Antibody variants against ribosomal protein uS17

The site on the small ribosomal subunit protein uS17 from Syntrophobacter fumaroxidans posed a problem of mixed chemistry. Its strands displayed hydrophobic side chains among arginines and acidic residues, so a binder had to cover greasy surface without burying charges unpaired. The binder was an antibody Fv. All structures were computed, and each edit's effect was judged from how a prediction model rated the interface, with nothing measured.

Target sequence: MEEQKSGRKTRVGRVLSNKMDKTVVVVVERLIHHPQYHKFIRRQNKFKAHDAQNACRVGDRVIIEESRPISKDKRWVVVQVLDKAVI

Starting Fv: VH: EVQLVESGGGLVQPGRSLRLSCTASGFTFSKSRMSWVRQAPGKGLEWVAEINSIENGFHTEYAESVKGRFTISRDDSKSIVYLQMNSLRTEDTALYYCTRRLIRRVPSNGNYVLLMDVWGKGTTVTVSS VL: DIQMTQSPSSVSASVGDRVTITCRASQSIRNLLNWYQQKPGKAPKLLIYAASKLQSGVPSRFSGSGSGTDFTLTISSLQPEDFASYFCQQGFISLQTFGGGTKVEME

Here is the predicted structure of the unmutated complex.
């Protein structure tokens, strides 16, 4: 995700879970180059994101935007679905 | 200055392979999403493939017309994006552009628009017997 | 896939004319539509993003409008350098699609 001029952070990730009401778990995957072994290491971060309309499905690629805390662990909002999952 | 320079085009027979390269300069390549767009002679623009940054797992997407035949890849240490084109067909004949794709926030409504802000001059691929 | 239908395919016009080009999406893309200009023998150049926002360096005679499925690009007073092809592109989802293009040529 390219950094935008706004003060809010954004991430692009895939919906891992949509079992909670108005909440999805989004995984953002990174590859980190390991200089000593000359290979890539896969790293994942999981984010709870608000999905006010329960519109997301597992496997969807989404944009999440940082927000004020909605709950203890929910500081992100799903703002756009980039790709719907192919099942 | 932001620049994208394509190379590797040429004349090939149907069924053969060709690898295109796009060398980037003037921006942080490792954080950028890159795409290939082609234009058949006298025709419009057709998106071909896209590869995301390392922070997004080098995720790739392909147009249906090239899926299974073309492979996009990148080498961040050299600031190069590649397009491996296998099993070429006459309908793959086109000028191939390398582009940088951005996701830009639209302040008025909180939406994000995907766009292509930098284009190379293209490299010509001709598939003919 | 989101299909983009662009019309007309070509228009003959003179310097000073008002030119309007339309683009229709097969489903709602909100206002997330881009316009590109391609002069003969050159690469495309971003002109307008998000339906109505002018890219830096684009003259004010260019304007865009629309939302949902129907969009327009207007050149209020055509200049000699505006004879080119124009393409719309949906910027809503990652699977990118372009309109078929509109060639604006000298009458």

Numbering is sequential along each chain. Binder residues are marked heavy or light, and all others belong to the target.

At the start, heavy CDR-H2 lay against target E29, L31 and F40, while heavy Y112 in CDR-H3 covered target T10, I63, E65 and V79. Light CDR-L3 ran along target Q80 and L82. Each trial edited the incumbent, the best design so far, and was compared with it.

Trial 1 made heavy I103F in CDR-H3, where the isoleucine only grazed target M1, E2, V12 and I63. The modelled interaction got stronger, and the variant became the incumbent. The phenylalanine settled against target V12, I63 and L82, probably reaching a hydrophobic patch that the shorter, beta-branched isoleucine could not fill.

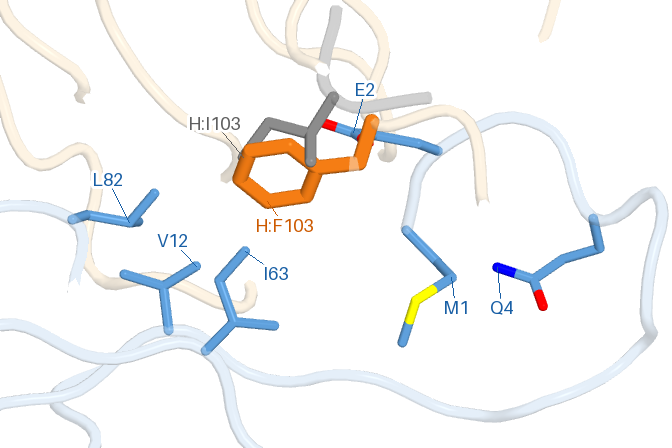
Heavy I103F, with the old side chain in gray, the new one in orange and target residues including V12, I63 and L82 in blue. Throughout, dashed lines are the polar contacts of just the one model drawn; only those that persist from model to model count as bonds in the text.

Trial 2 tried heavy N56K+Y112I. The asparagine hydrogen-bonded to the target V12 backbone, while the tyrosine lay across target T10, E65 and V79 and bonded to E65 and Q80. The pair was predicted to destabilize the complex severely and was dropped. No reliable pose emerged. Losing the tyrosine's ring and hydroxyl was a plausible cause, but the lysine may have contributed.

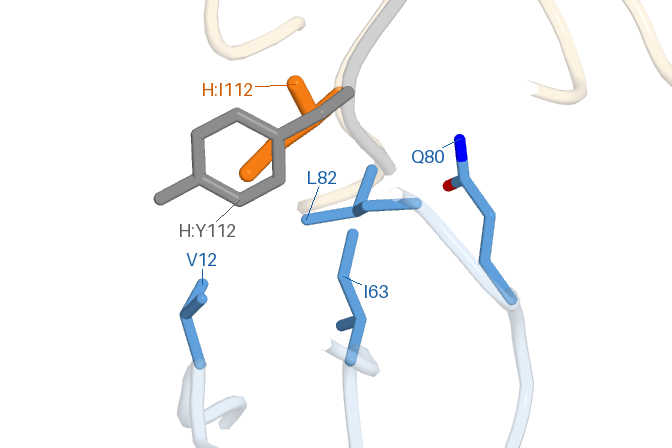
Heavy Y112I near target V12, I63, Q80 and L82, with the old binder laid onto the new pose.

Trial 3 made heavy F58Q, replacing a CDR-H2 ring that rested on target L31 and F40. This variant was expected to be a weaker binder and was set aside. Glutamine kept L31 but lost F40, and neighbouring heavy H59 shifted from target R61 to E29. A polar amide was presumably a poor cover for this greasy surface.

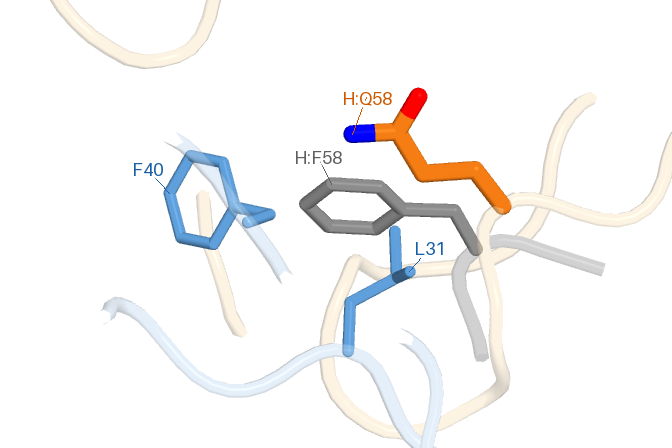
Heavy F58Q beside target L31 and F40.

Trial 4 combined heavy E55Q+F58L+L102I. The glutamate brushed target V28, E29 and R30, the phenylalanine covered L31 and F40, and the leucine leaned on E2. By the model, the variant was less likely to bind, so the incumbent stayed. Its pose was too uncertain to read, and no single edit could be blamed.

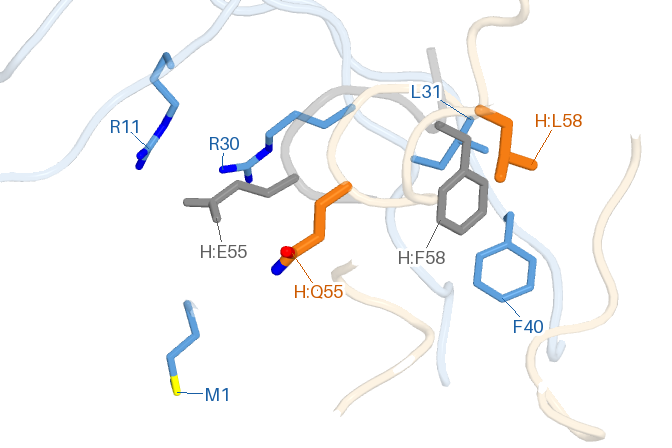
Heavy E55Q+F58L with target M1, R11, R30, L31 and F40.

Trial 5 joined heavy N52D + light I93L. The asparagine, in CDR-H2, had no consistent target partner, and the isoleucine sat against target L82. Together the edits were predicted to boost binding greatly, and both were carried forward. The aspartate formed a salt bridge with target R61, the leucine only skimmed V81 and L82, and heavy Y112 picked up target I63. The new charge pair seemed the likeliest explanation, although neither edit was tested alone.

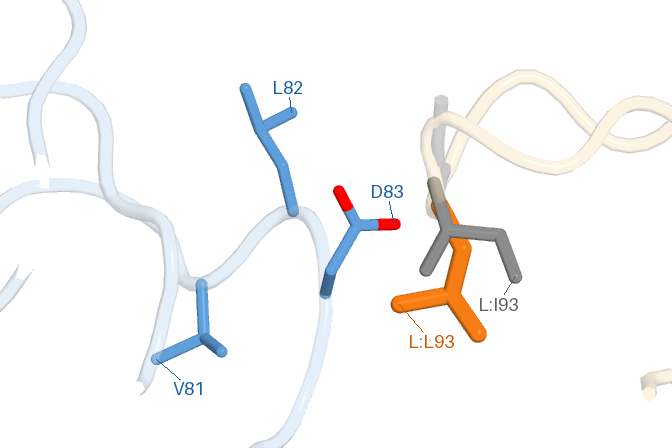
Light I93L alongside target V81, L82 and D83.

Trial 6 altered CDR-H3 with heavy F103I+R105D+L114Y. The phenylalanine touched target I63 and L82, the arginine paired with E65 while lying against R8, and the leucine met L82. The modelled interaction became far weaker, and the edits were discarded. There was no trustworthy pose. An acid facing target E65 could have been repelled, but the hydrophobic packing had been edited too.

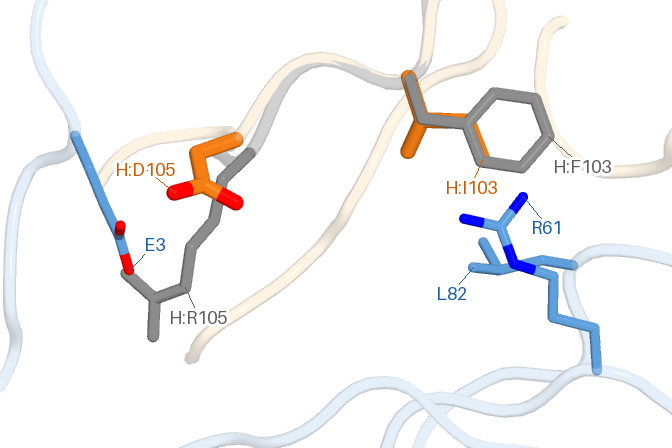
Heavy F103I+R105D near target E3, R61 and L82, with the old binder superposed on the new pose.

Trial 7 introduced heavy G57A+L102I+N111R. The glycine shared a backbone hydrogen bond with target E29, the leucine touched E3, and the asparagine hardly reached V79 and Q80. The set was predicted to stabilize the complex and gave the new incumbent. Alanine kept the backbone bond and added packing against target E29, R30 and L31. Isoleucine met target M1, arginine bonded to the V79 backbone, and heavy N56 bonded to the target V12 backbone. The added methyl may have filled a small gap, though the credit could not be divided.

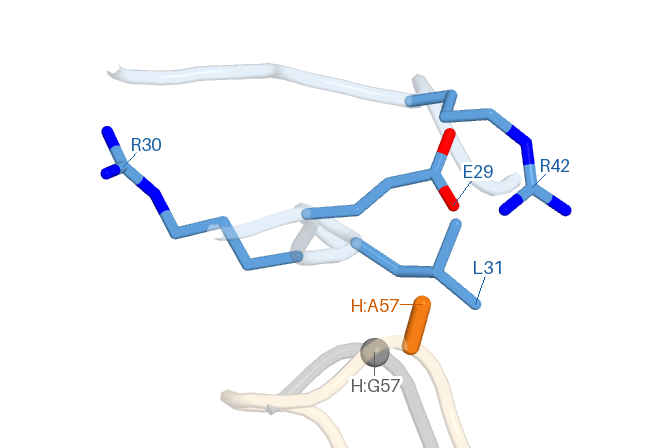
Heavy G57A with target E29, R30, L31 and R42.

Trial 8 made heavy F103M, removing the ring that lay on target I63 and L82. Predicted binding was essentially unchanged, and phenylalanine stayed. Methionine contacted target E2 and I63, while salt bridges appeared from heavy R33 to target E2 and from heavy E55 to target R30. A long, flexible hydrophobe could apparently stand in for the ring.

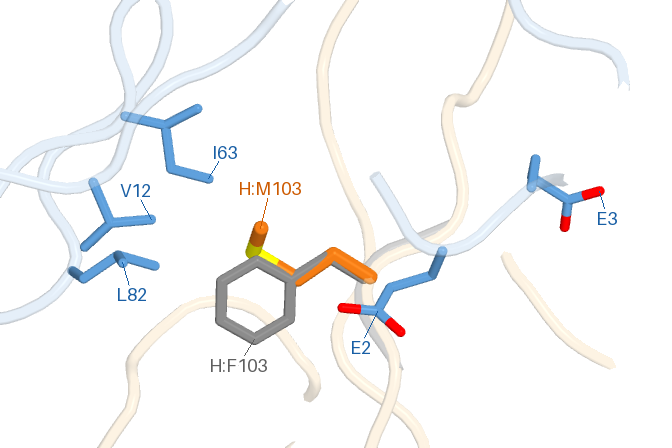
Heavy F103M among target E2, E3, V12, I63 and L82.

Trial 9 tested heavy N56M, at the asparagine bonded to the target V12 backbone. The edit was predicted to diminish binding and was not kept. Methionine rested on V12 without that bond, and the bonds from heavy A57 to target E29 and from heavy R111 to target V79 also disappeared. The longer, nonpolar side chain may have unsettled the loop's seating.

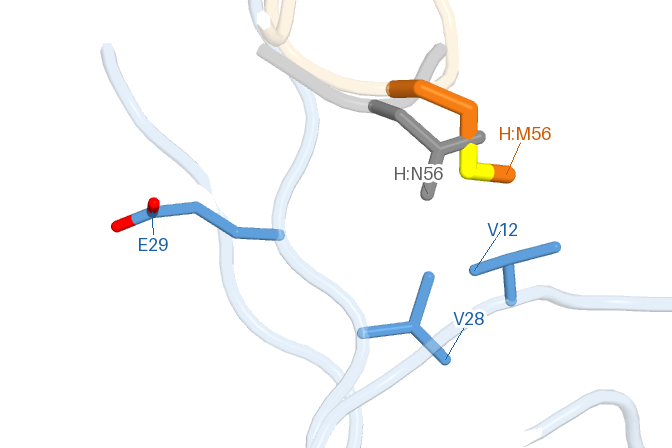
Heavy N56M near target V12, V28 and E29.

Trial 10 paired heavy A57G+F103I. The alanine nestled against target E29, R30 and L31, and the phenylalanine against I63 and L82. The modelled interaction weakened, leaving the incumbent in place. Glycine held only the backbone bond to target E29, and isoleucine touched M1 instead of the hydrophobic patch. Thinner packing at both sites was the probable cause, consistent with trial 1.

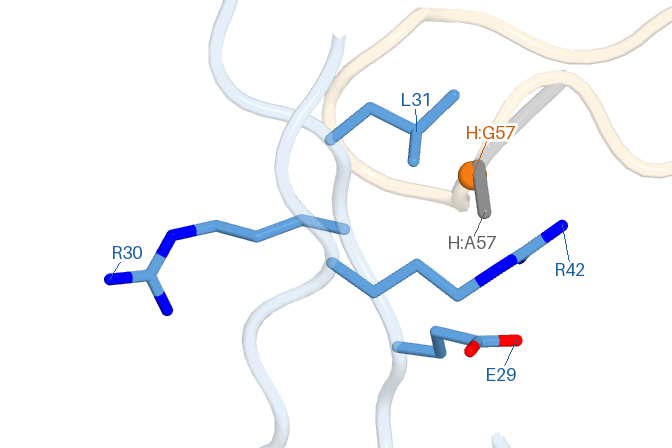
Heavy A57G beside target E29, R30, L31 and R42.

Trial 11 tried heavy R100I + light S94Y. The arginine touched target M1, while the serine hydrogen-bonded to R61 and D83 and, backbone to backbone, to L82. By the model, the variant was about as likely to bind, and it was not adopted. Isoleucine still met target M1, and tyrosine lay on R61 and L82 with the backbone bond intact. New packing may have offset the lost polar contacts.

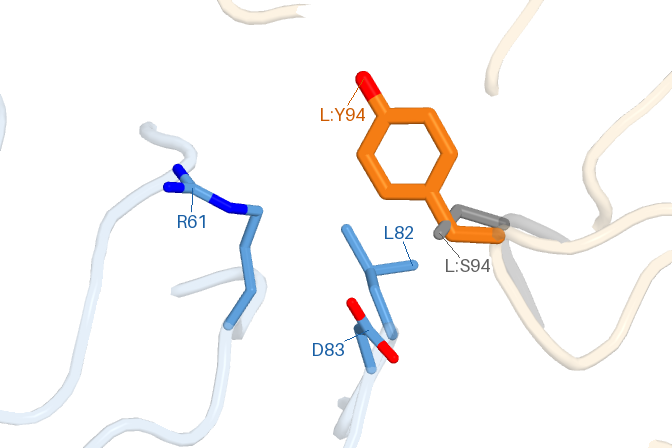
Light S94Y with target R61, L82 and D83.

Trial 12 made heavy R33K+F58G. The CDR-H1 arginine only brushed target E3 and V12, whereas the phenylalanine covered L31 and F40. The result was expected to be a much weaker binder and was rejected. Glycine scarcely reached target L31, lysine sat near the like charge of R61, and heavy N56 and heavy A57 lost their bonds to the target backbone. Removing the ring probably hurt, as in trial 3, and repulsion may have added to the cost.

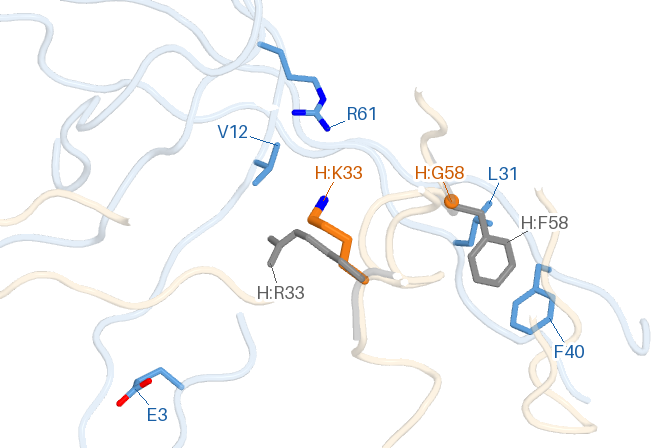
Heavy R33K+F58G with target E3, V12, L31, F40 and R61.

Trial 13, heavy F103Y, added a hydroxyl to the ring on target I63 and L82. The modelled interaction held steady, and the incumbent remained. Tyrosine covered the same residues, suggesting that the ring did the work and the hydroxyl was simply tolerated.

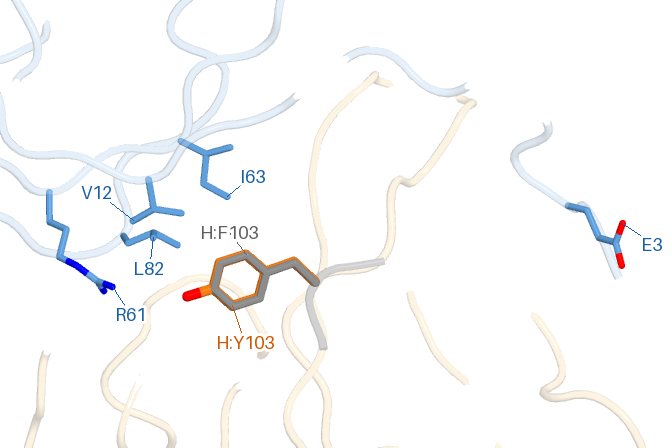
Heavy F103Y among target E3, V12, R61, I63 and L82.

Trial 14 combined heavy R33H+H59Y + light S94Y. The arginine grazed target E3 and V12, the histidine lay against R61 and bonded to it, and the serine bonded to R61, L82 and D83. The predicted stability of the complex hardly moved, so none was retained. Heavy H33 found no regular partner, heavy Y59 reproduced the histidine's contacts, and light Y94 behaved as in trial 11. The replacements seemingly preserved enough contact around target R61.

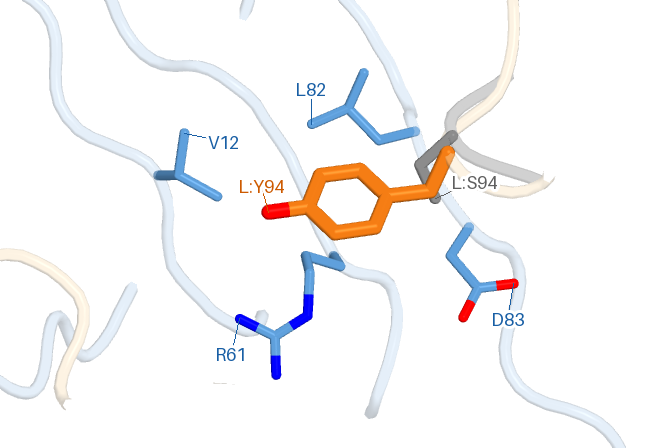
Light S94Y near target V12, R61, L82 and D83.

Trial 15 tested heavy I54Y+L114F. The isoleucine fitted against target L31 and F40 and shared a backbone bond with L31, while the leucine touched L82. The pair was predicted to diminish binding sharply and was dropped. Tyrosine kept the backbone bond but lost the packing, whereas phenylalanine still met target L82. That hinted at excess bulk at heavy position 54, without clearing the other edit.

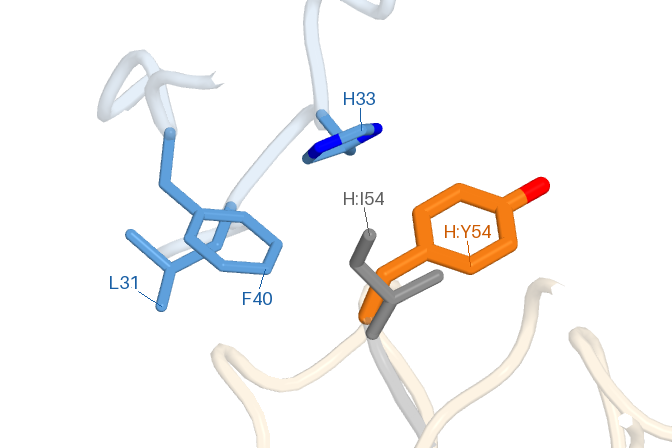
Heavy I54Y beside target L31, H33 and F40.

Trial 16 joined heavy A57G + light S94N. The alanine contacted target E29, R30 and L31, and the serine bonded to R61, L82 and D83. The model rated the variant less likely to bind, and the incumbent stood. Glycine again lost the packing, while asparagine kept the backbone bond to target L82 and lay on L82 and D83 without the serine's other bonds. Alongside trials 7 and 10, this suggested that the alanine methyl mattered, though it was never varied alone.

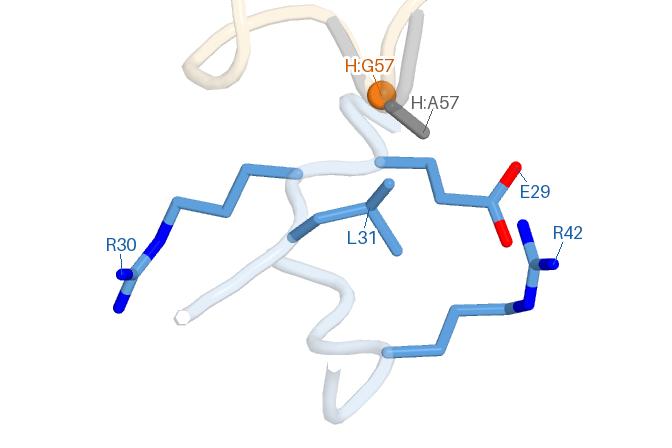
Heavy A57G with target E29, R30, L31 and R42.

Trial 17 made light L95K, at a CDR-L3 leucine in glancing contact with target D83. Predicted binding stayed about level, and leucine was retained. Lysine likewise only skimmed D83 and formed no salt bridge, probably because the position was too peripheral.

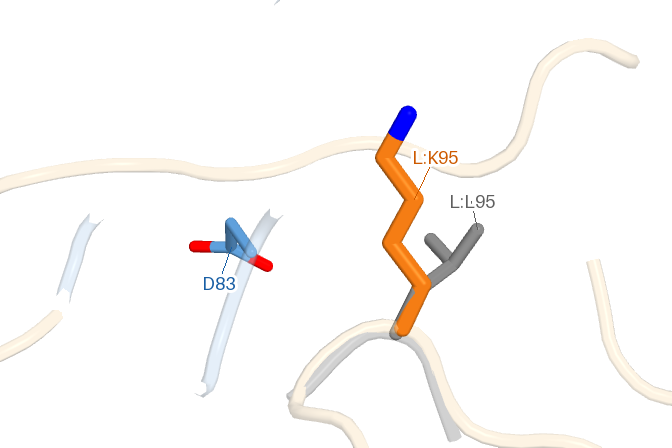
Light L95K near target D83.

Trial 18 made heavy I54T, at the isoleucine set against target L31 and F40. The variant was expected to be a comparable binder and did not displace the incumbent. Threonine preserved both the packing and the backbone bond to L31, suggesting that a compact, beta-branched shape sufficed here.

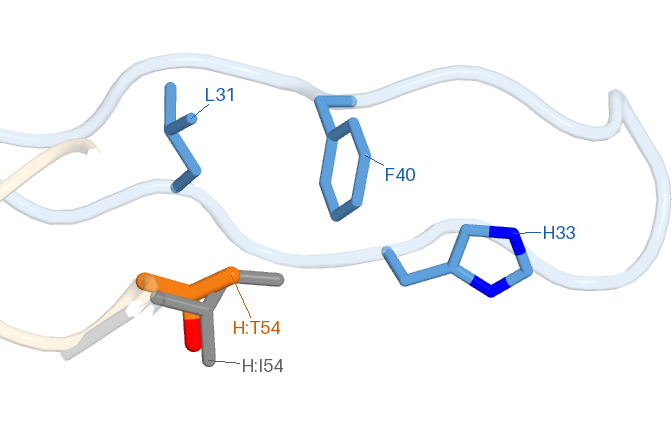
Heavy I54T beside target L31, H33 and F40.

The best design overall came from trial 7 and carried heavy N52D+G57A+L102I+I103F+N111R + light I93L. Its interface was modelled with confidence, and it was expected to be a far stronger binder than the start.

Final Fv: VH: EVQLVESGGGLVQPGRSLRLSCTASGFTFSKSRMSWVRQAPGKGLEWVAEIDSIENAFHTEYAESVKGRFTISRDDSKSIVYLQMNSLRTEDTALYYCTRRIFRRVPSNGRYVLLMDVWGKGTTVTVSS VL: DIQMTQSPSSVSASVGDRVTITCRASQSIRNLLNWYQQKPGKAPKLLIYAASKLQSGVPSRFSGSGSGTDFTLTISSLQPEDFASYFCQQGFLSLQTFGGGTKVEME

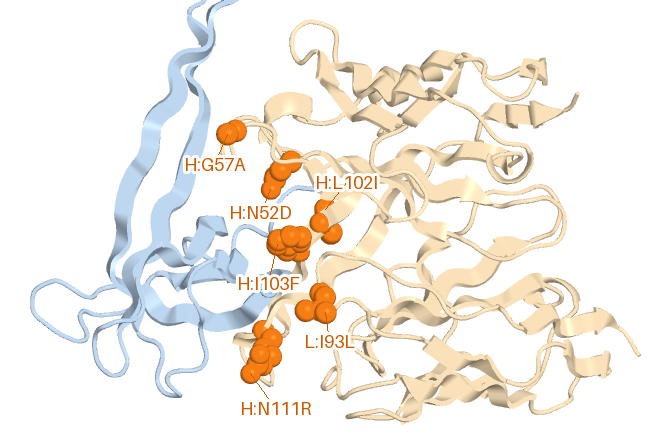
The whole final complex, with the target in pale blue, the binder in pale orange and side chains that differ from the start as orange spheres.

Taken together, the predictions favored covering two hydrophobic patches. At target L31 and F40, they preferred phenylalanine at heavy 58 and a compact isoleucine or threonine at heavy 54, supported by asparagine at heavy 56 and probably alanine at heavy 57. At target I63 and L82, they called for reach at heavy 103, where phenylalanine, tyrosine and methionine served about equally. Heavy Y112, heavy R105 and heavy L114 appeared to anchor the region around target E65 and L82, although each was changed only alongside other edits.

Around those patches, the predictions favored the aspartate at heavy 52 together with leucine at light 93, though the aspartate's salt bridge to target R61 was not evident in the final model. Light 94 kept its backbone bond to target L82 with every side chain tried. The changes to avoid were glutamine or glycine at heavy 58, methionine at heavy 56 and isoleucine at heavy 103. Less certainly, the predictions also argued against a bulky ring at heavy 54, an acid at heavy 105 and loss of the tyrosine at heavy 112.